Client: Which surface does my minibinder cover? The target is a DUF306 domain-containing protein from Novosphingobium.

Target: MIRSLTLAAAALSLSACAHASVPRHAALHDTEWKIVRIDGKPPASPRAAIRFMRDRLSATVGCNGQGGTWVIEQGKLVGGPYMSTMMYCEGLMDQERALADLLGAKPTVDVTRGTLTLRSKTHVIEARRVK

Starting binder: GEKRYRVTFRIRIPFRDDRGRLAFLTGVVDGNEGPSPELLYDFAREFFRNPLESPNPSLARAAEEILREFREHLEREFPQ

A model of the two together, with the target as the first chain:
């Protein structure tokens, strides 16, 4: 009877944990993004956009503006104190709520081939760079 | 750190919608901070671009009134 040789499994030492697609803060500031999809659907308004300033962002689906301070923490977009307008825009309120809920949920941030993707548990927004 | 100016402001201004019905525009600033009142005002103007540029003159006037009221609020809170 043969040998009892135990094979030691080589640990995958792949330190490949960091996702290169997560942008640094400097990669986003002074950029402007046209929203092209909200939860798998096209935006209801051609004015739907997200703009990153140095320490503020603004976003709209074509009705109210909303936003505040922003940072990237652990691959997520974390917003600070909030500023907005509030009015009713027929046909836009569902997507406006989705945007507000997304921005308040510390969404994950991915930038790949000129596409920004913000994703939370319940919402996803995709945008194309225009500046 | 720098000095940070913190402001909270809320106002509701009536306007007539495209059907002539009474509606309102609300401006909300919830604990926003910045290095100067001028920068807080400039940031607020960013959010009012859509109504300021509206072909509905009643809505555009309501947006202008909110910004005027916000500037006056900043001047009262942070005189200089």
């Amino acid at each position: 009877m043969i040998r009892s040789l135990t094979l030691a499994a080589a640990a995958l030492s792949l330190s490949a944990c960091a996702h290169a697609s997560v942008p640094r803060h400097a990669a986003l500031h002074d950029t402007e993004w046209k929203i092209v999809r909200i939860d798998g659907k096209p935006p209801a308004s051609p004015r739907a956009a997200i703009r990153f300033m140095r320490d503020r962002l603004s976003a709209t689906v074509g009705c109210n503006g909303q936003g505040g301070t922003w940072v990237i923490e652990q691959g997520k977009l974390v917003g600070g104190p909030y500023m907005s307008t509030m009015m009713y825009c027929e046909g836009l309120m569902d997507q406006e709520r989705a945007l507000a809920d997304l921005l308040g949920a510390k969404p994950t941030v991915d930038v790949t081939r000129g596409t920004l993707t913000l994703r939370s548990k319940t919402h996803v927004i995709e945008a194309r760079r225009v500046k | 750190g720098e000095k940070r100016y913190r402001v909270t402001f809320r106002i509701r201004i009536p306007f007539r919608d495209d059907r002539g019905r009474l509606a309102f525009l609300t401006g909300v600033v919830d604990g926003n901070e910045g290095p100067s009142p001028e920068l807080l005002y400039d940031f607020a103007r960013e959010f009012f671009r859509n109504p300021l540029e509206s072909p509905n003159p009643s809505l555009a006037r309501a947006a202008e009134e909110i910004l005027r009221e916000f500037r006056e609020h900043l001047e009262r809170e942070f005189p200089q």

Consultant: It covers a sheet and neighboring loops. The binder's second strand pairs with target Y82, S84 and M86, while its first helix lies across target R56, S58 and M83. All structures and binding outcomes here are computed, not measured.

Client: What's the binding verdict on D30->P with N32->Y?

Consultant: Favorable: stronger predicted binding. Both second-strand positions trade hydrogen bonds to the target backbone for packing, P30 against target Y82 and M83, and Y32 against M83. Burying that methionine may help, though neither mutation is isolated. This becomes the parent, the best design so far, on which the next step builds.

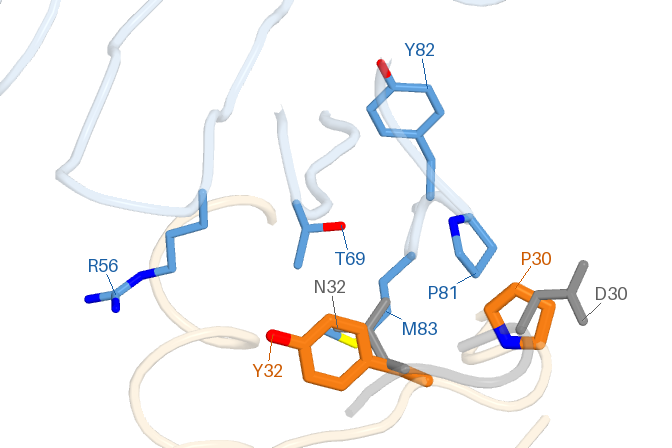
D30->P and N32->Y near target Y82 and M83, with old side chains gray, new ones orange and target residues blue. Dashes in these pictures mark polar contacts in a single prediction; only those that persist from model to model count as bonds in the text.

Client: Should I order L25->F with E53->K? Is it better or worse than the parent?

Consultant: Far worse; predicted binding drops. In the parent, L25 touches target T85 and M87, and E53 forms a salt bridge with target R47. Reversing that charge could cause repulsion, but the variant has no reliable pose to check.

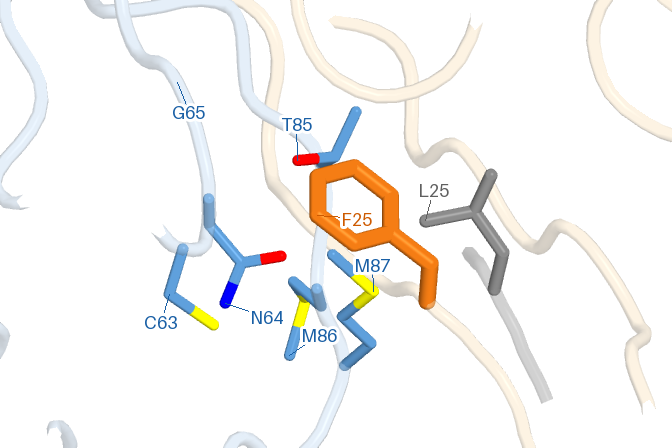
L25->F, overlaid on the parent's pose, near target T85 and M87.

Client: Could F43->R with R49->N give a tighter hold?

Consultant: No, a much looser predicted hold, with no trustworthy placement. Removing R49's positive charge near target R51 looks harmless, so I suspect the loss of F43, whose ring covers target R56, G67, G68 and M83.

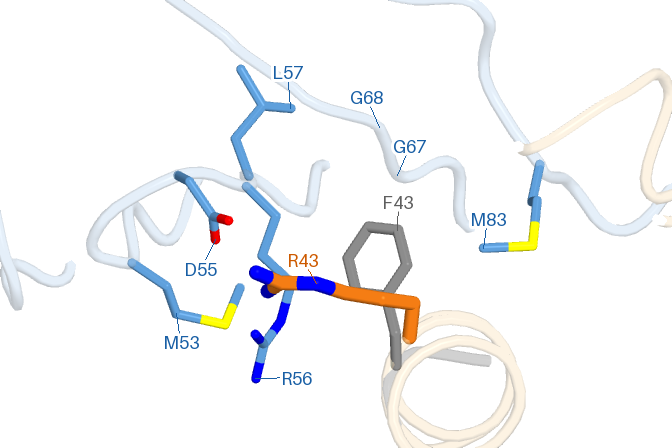
F43->R, overlaid on the parent's pose, near target R56 and M83.

Client: Hypothetically, would R19->D with Y32->F make binding worse or better?

Consultant: Far worse, as modelled. The binder's loop residue R19 pairs with target E90, which aspartate might repel, while Y32 loses its hydroxyl. An uncertain pose leaves the cause open.

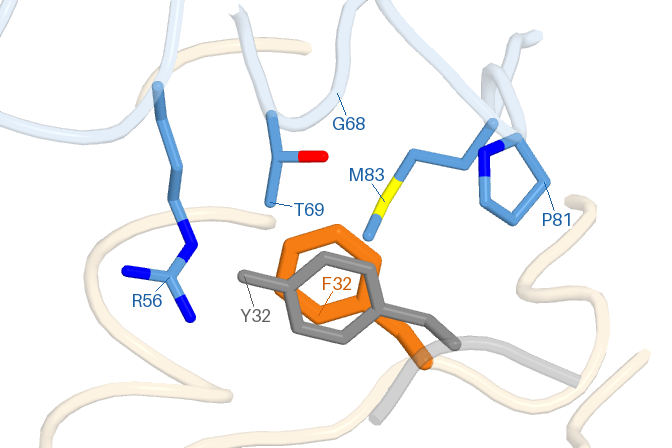
Y32->F near target R56, P81 and M83.

Client: What's the verdict on V28->T with Y32->F?

Consultant: Unfavorable: weaker predicted binding, without a dependable pose. Binder V28 shares a backbone hydrogen bond with target S84 and rests against M86, which may suit polar threonine less well.

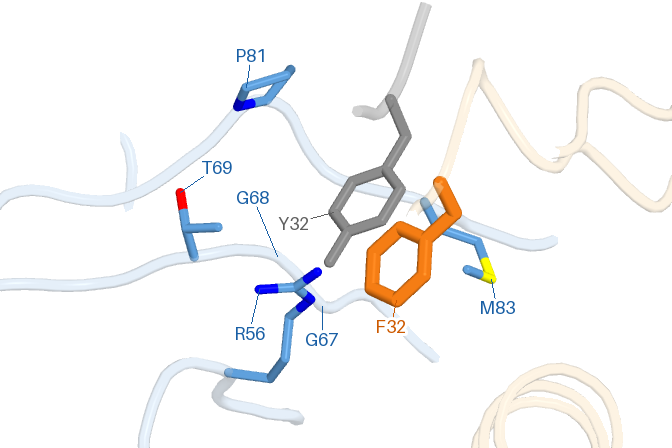
Y32->F beside target G68, P81 and M83.

Client: Is R10->N with E46->P worth ordering over the parent?

Consultant: No; expected binding drops sharply, and the pose is unresolved. R10 only grazes target M86, but E46 hydrogen-bonds to target S58. Proline cannot make that bond and may distort the first helix.

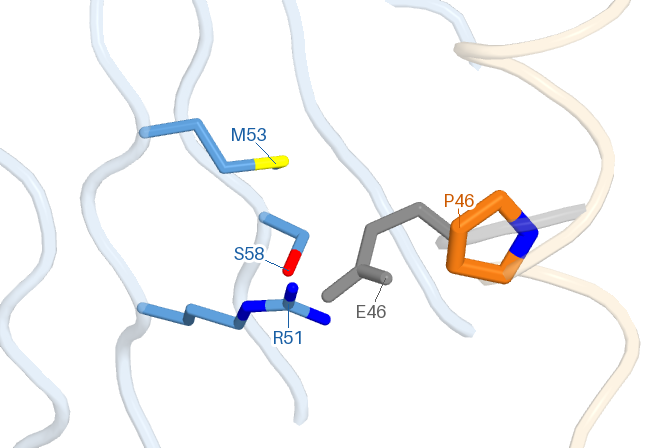
E46->P near target R51, M53 and S58.

Client: Could R10->F with F48->L tighten the hold?

Consultant: No, the modelled hold loosens. F10 finds no steady partner, L48 keeps F48's contact with target T85, and P30 loses target M83. Leucine may cover T85 less fully, but the contacts explain little.

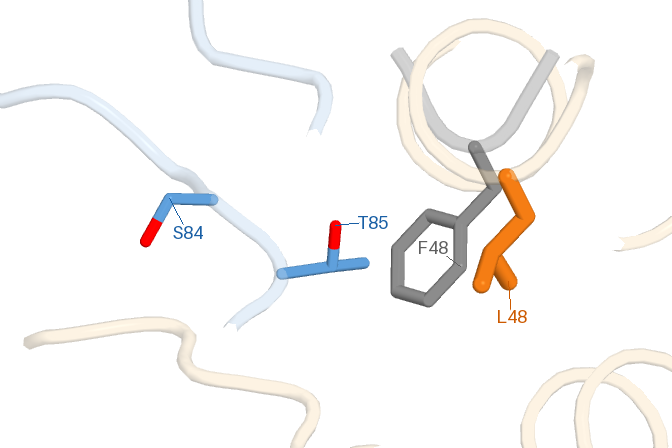
F48->L near target S84 and T85.

Client: Would F47->Y with L59->V make binding worse or better?

Consultant: Far worse, by prediction. F47 lies against target G65 through G67, M83 and S84, and second-helix L59 meets target M87. A buried hydroxyl or valine's shorter reach could hurt, though no reliable pose shows either.

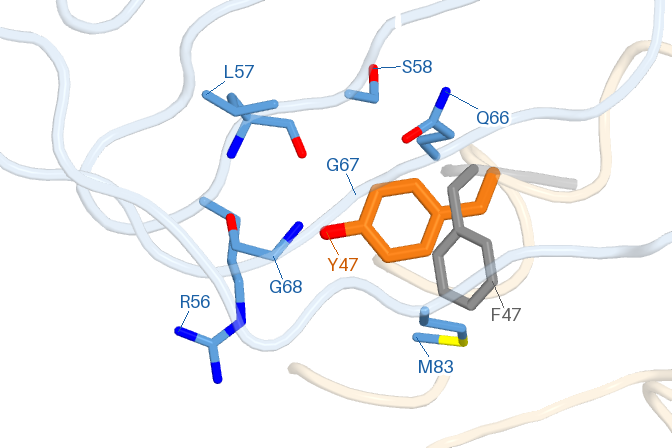
F47->Y near target S58, Q66 and G67.

Client: What's the verdict on V28->A with F43->W?

Consultant: Unfavorable: much weaker predicted binding, with uncertain placement. Alanine offers target M86 less surface, and tryptophan may be too bulky where F43 fits over target G67 and G68.

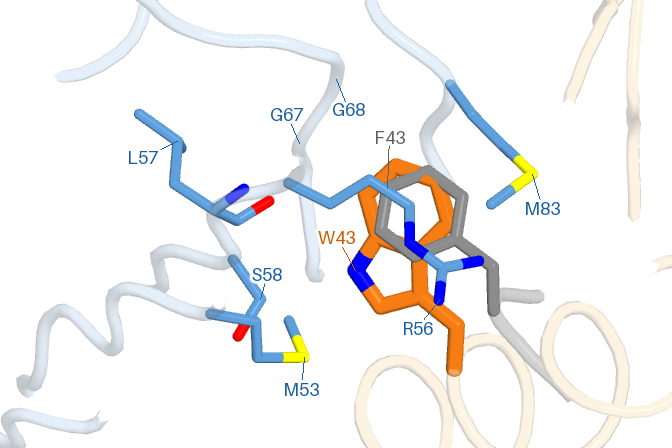
F43->W near target R56, G67 and G68.

Client: If I order R19->Y with Y32->W, should I expect better or worse binding?

Consultant: Far worse; computed binding drops. Tyrosine cannot keep the salt bridge to target E90, and tryptophan might crowd target M83. Both are inferences, since the pose is unreliable.

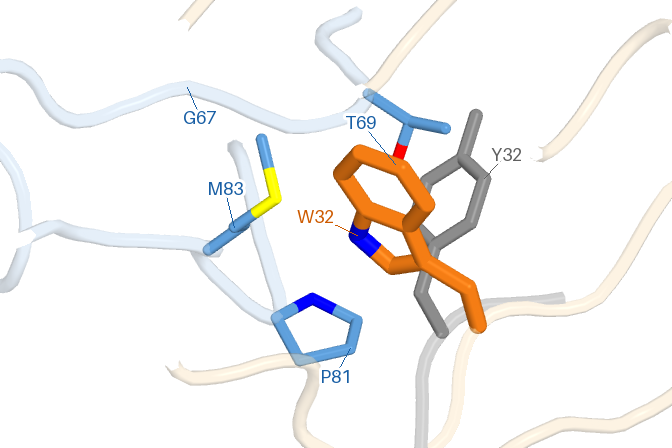
Y32->W near target P81 and M83.

Client: Could G27->F with L39->E give a tighter hold?

Consultant: Yes, a much tighter predicted hold. G27 hardly reaches target S84, whereas F27 packs against M83 and S84. On the first helix, L39 has no steady contact, but E39 forms a salt bridge with target R56. Binder N50 also gains a hydrogen bond to target G62's backbone. Added burial and charge pairing may both contribute, and both mutations enter the parent.

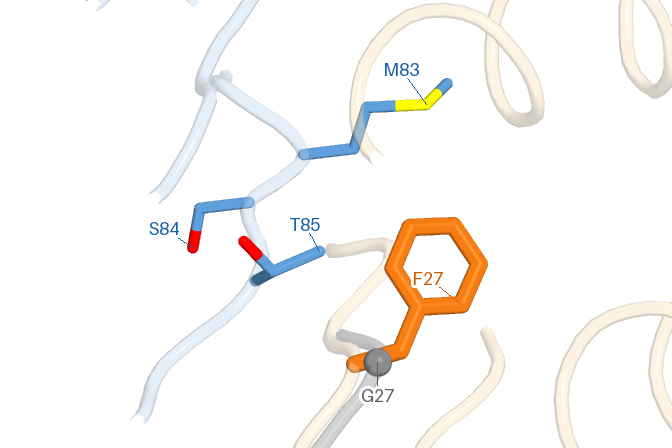
G27->F near target M83, S84 and T85.

Client: Would E39->D with F43->L make binding worse or better?

Consultant: Worse, as modelled. The shorter D39 loses the salt bridge to target R56. L43 still touches target R56 and M83 but gives up M53, L57, G67 and G68, suggesting that reach and ring shape matter.

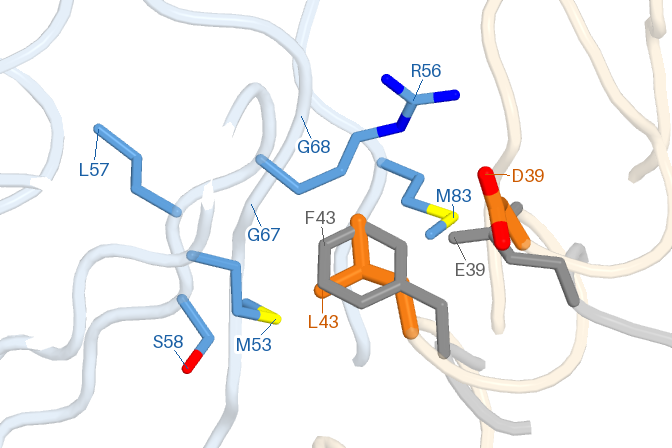
E39->D and F43->L near target M53, R56 and M83.

Client: What's the verdict on V29->I with A44->L?

Consultant: Unfavorable: weaker predicted binding. I29 retains contact with target M83, and L44 packs where alanine only brushed it. Despite gains elsewhere, P30 loses M83, and E46 and N50 lose hydrogen bonds to target S58 and R47. Extra bulk may shift the binder.

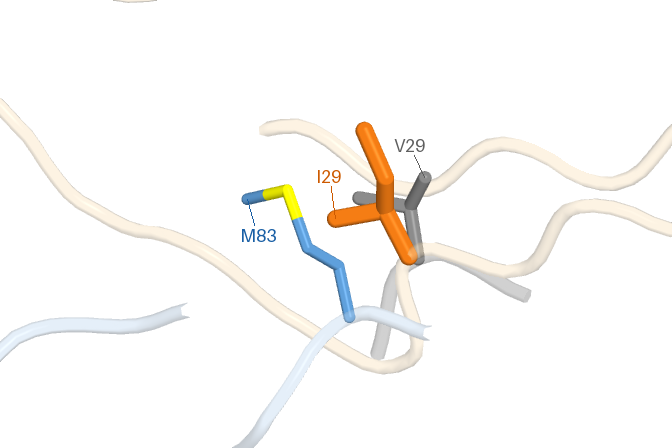
V29->I beside target M83.

Client: Would F43->R with F47->Y be a better order than the parent?

Consultant: Worse; predicted binding drops. R43 gains a salt bridge with target D55 but sits beside positive R56 and loses most of the ring's packing. Y47 keeps F47's contacts and adds target S58, so the damage appears to center on position 43.

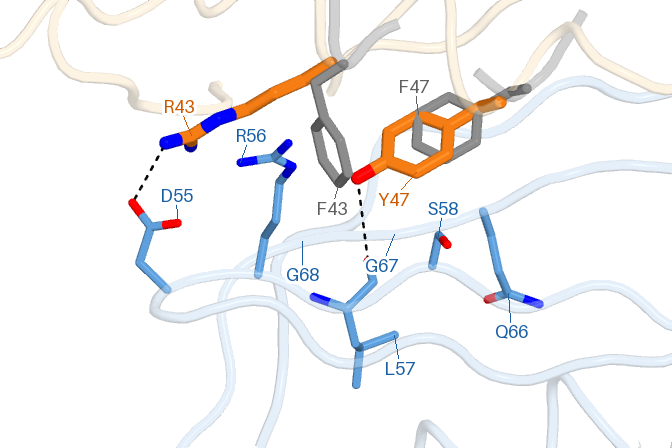
F43->R and F47->Y near target D55, R56 and S58.

Client: Could V28->N with L59->I tighten the hold?

Consultant: No, the predicted hold stays similar, and the parent stays. N28 keeps the backbone bond to target S84 but loses M86 packing, while I59 still meets target M87. New contacts, including binder F15 against M87, may compensate.

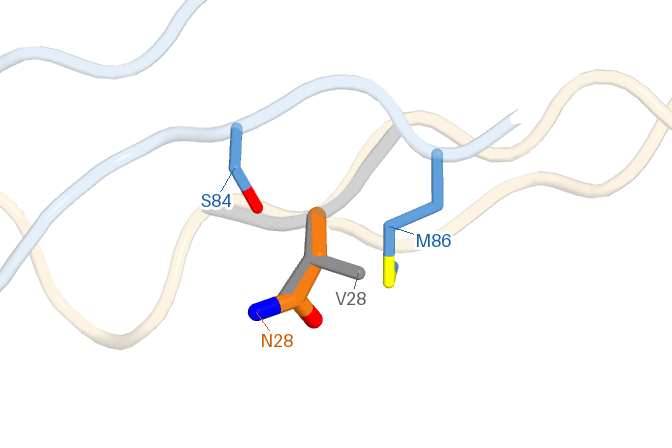
V28->N near target S84 and M86.

Client: Hypothetically, would Y32->E with F43->D be worse or better?

Consultant: Far worse, by prediction. Y32 packs against target R56, G68 and M83, whereas E32 only skims the surface. D43 pairs with target R56 but sheds most of F43's packing. That salt bridge apparently cannot replace the rings.

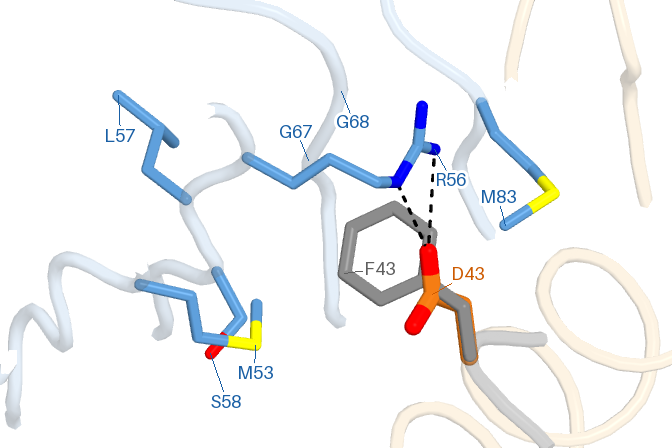
F43->D near target R56, G68 and M83.

Client: What's the verdict on F48->Q with N50->H?

Consultant: Unfavorable: much weaker predicted binding. Neither new helix residue makes steady contact. Gone are F48's packing against target T85 and N50's hydrogen bonds to target R47 and the backbone of G62 and C63. This end of the helix probably acts as an anchor.

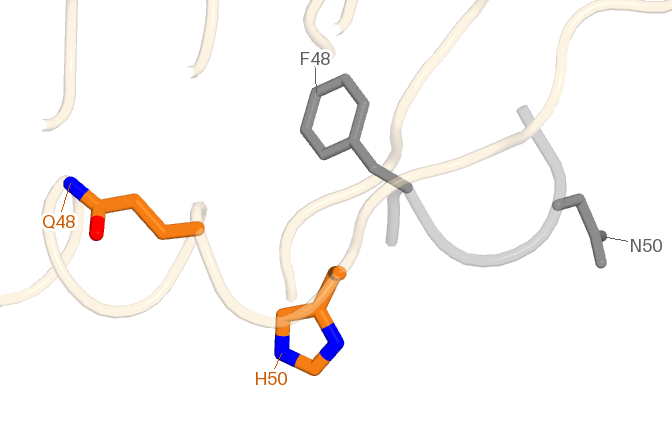
F48->Q and N50->H, with the parent overlaid on the new pose and no target residue close enough to draw.

Client: I'm considering ordering Y32->F with F47->I. Better or worse than the parent?

Consultant: Better; predicted binding improves, and both mutations are kept. F32 retains Y32's contacts and adds target P81 and Y82, while I47 trades target G67 for S84. Y32->F also appears in two losing steps, so its partner mutation or the changed parent probably matters.

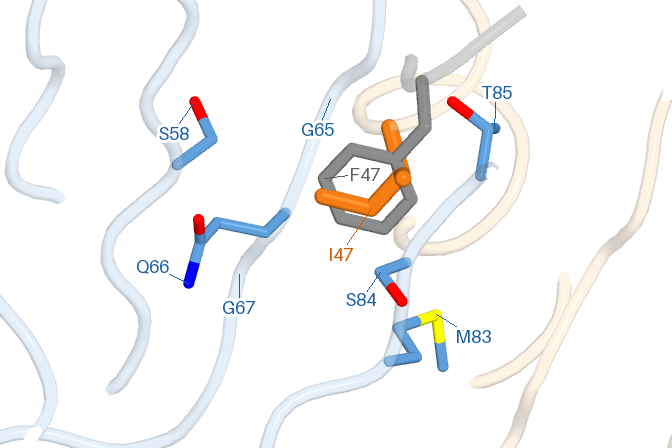
F47->I near target G65, Q66, M83 and S84.

Client: Which design is best overall?

Consultant: That one, predicted to bind far better than the start, with a confident interface. It carries G27->F, D30->P, N32->F, L39->E and F47->I.

Its sequence: GEKRYRVTFRIRIPFRDDRGRLAFLTFVVPGFEGPSPEELYDFAREIFRNPLESPNPSLARAAEEILREFREHLEREFPQ

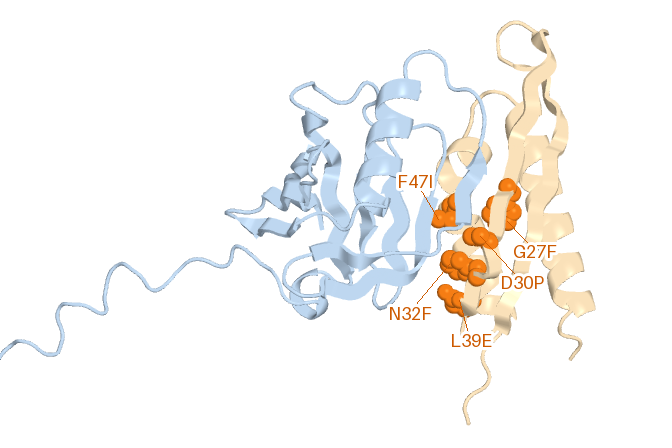
The final complex, target pale blue and binder pale orange, with side chains that differ from the start as orange spheres.

Client: So what does this target want from a binder?

Consultant: The predictions favor a strand paired with target S84 and M86, and nonpolar side chains around target M83: binder F27, V29, P30, F32, F43 and I47. Around these they favor matched polar partners: R19 for target E90, E39 for target R56, E46 for target R51 and S58, and N50 and E53 for target R47. Binder F48 covers target T85, and L59 covers target M87.

Because mutations come in pairs, individual blame is tentative. Still, every variant replacing binder F43, F48 or R19 fares worse. The predictions also discourage reversing paired charges, shortening E39, adding bulk at binder positions 29 and 44 together, and putting proline at helix position 46.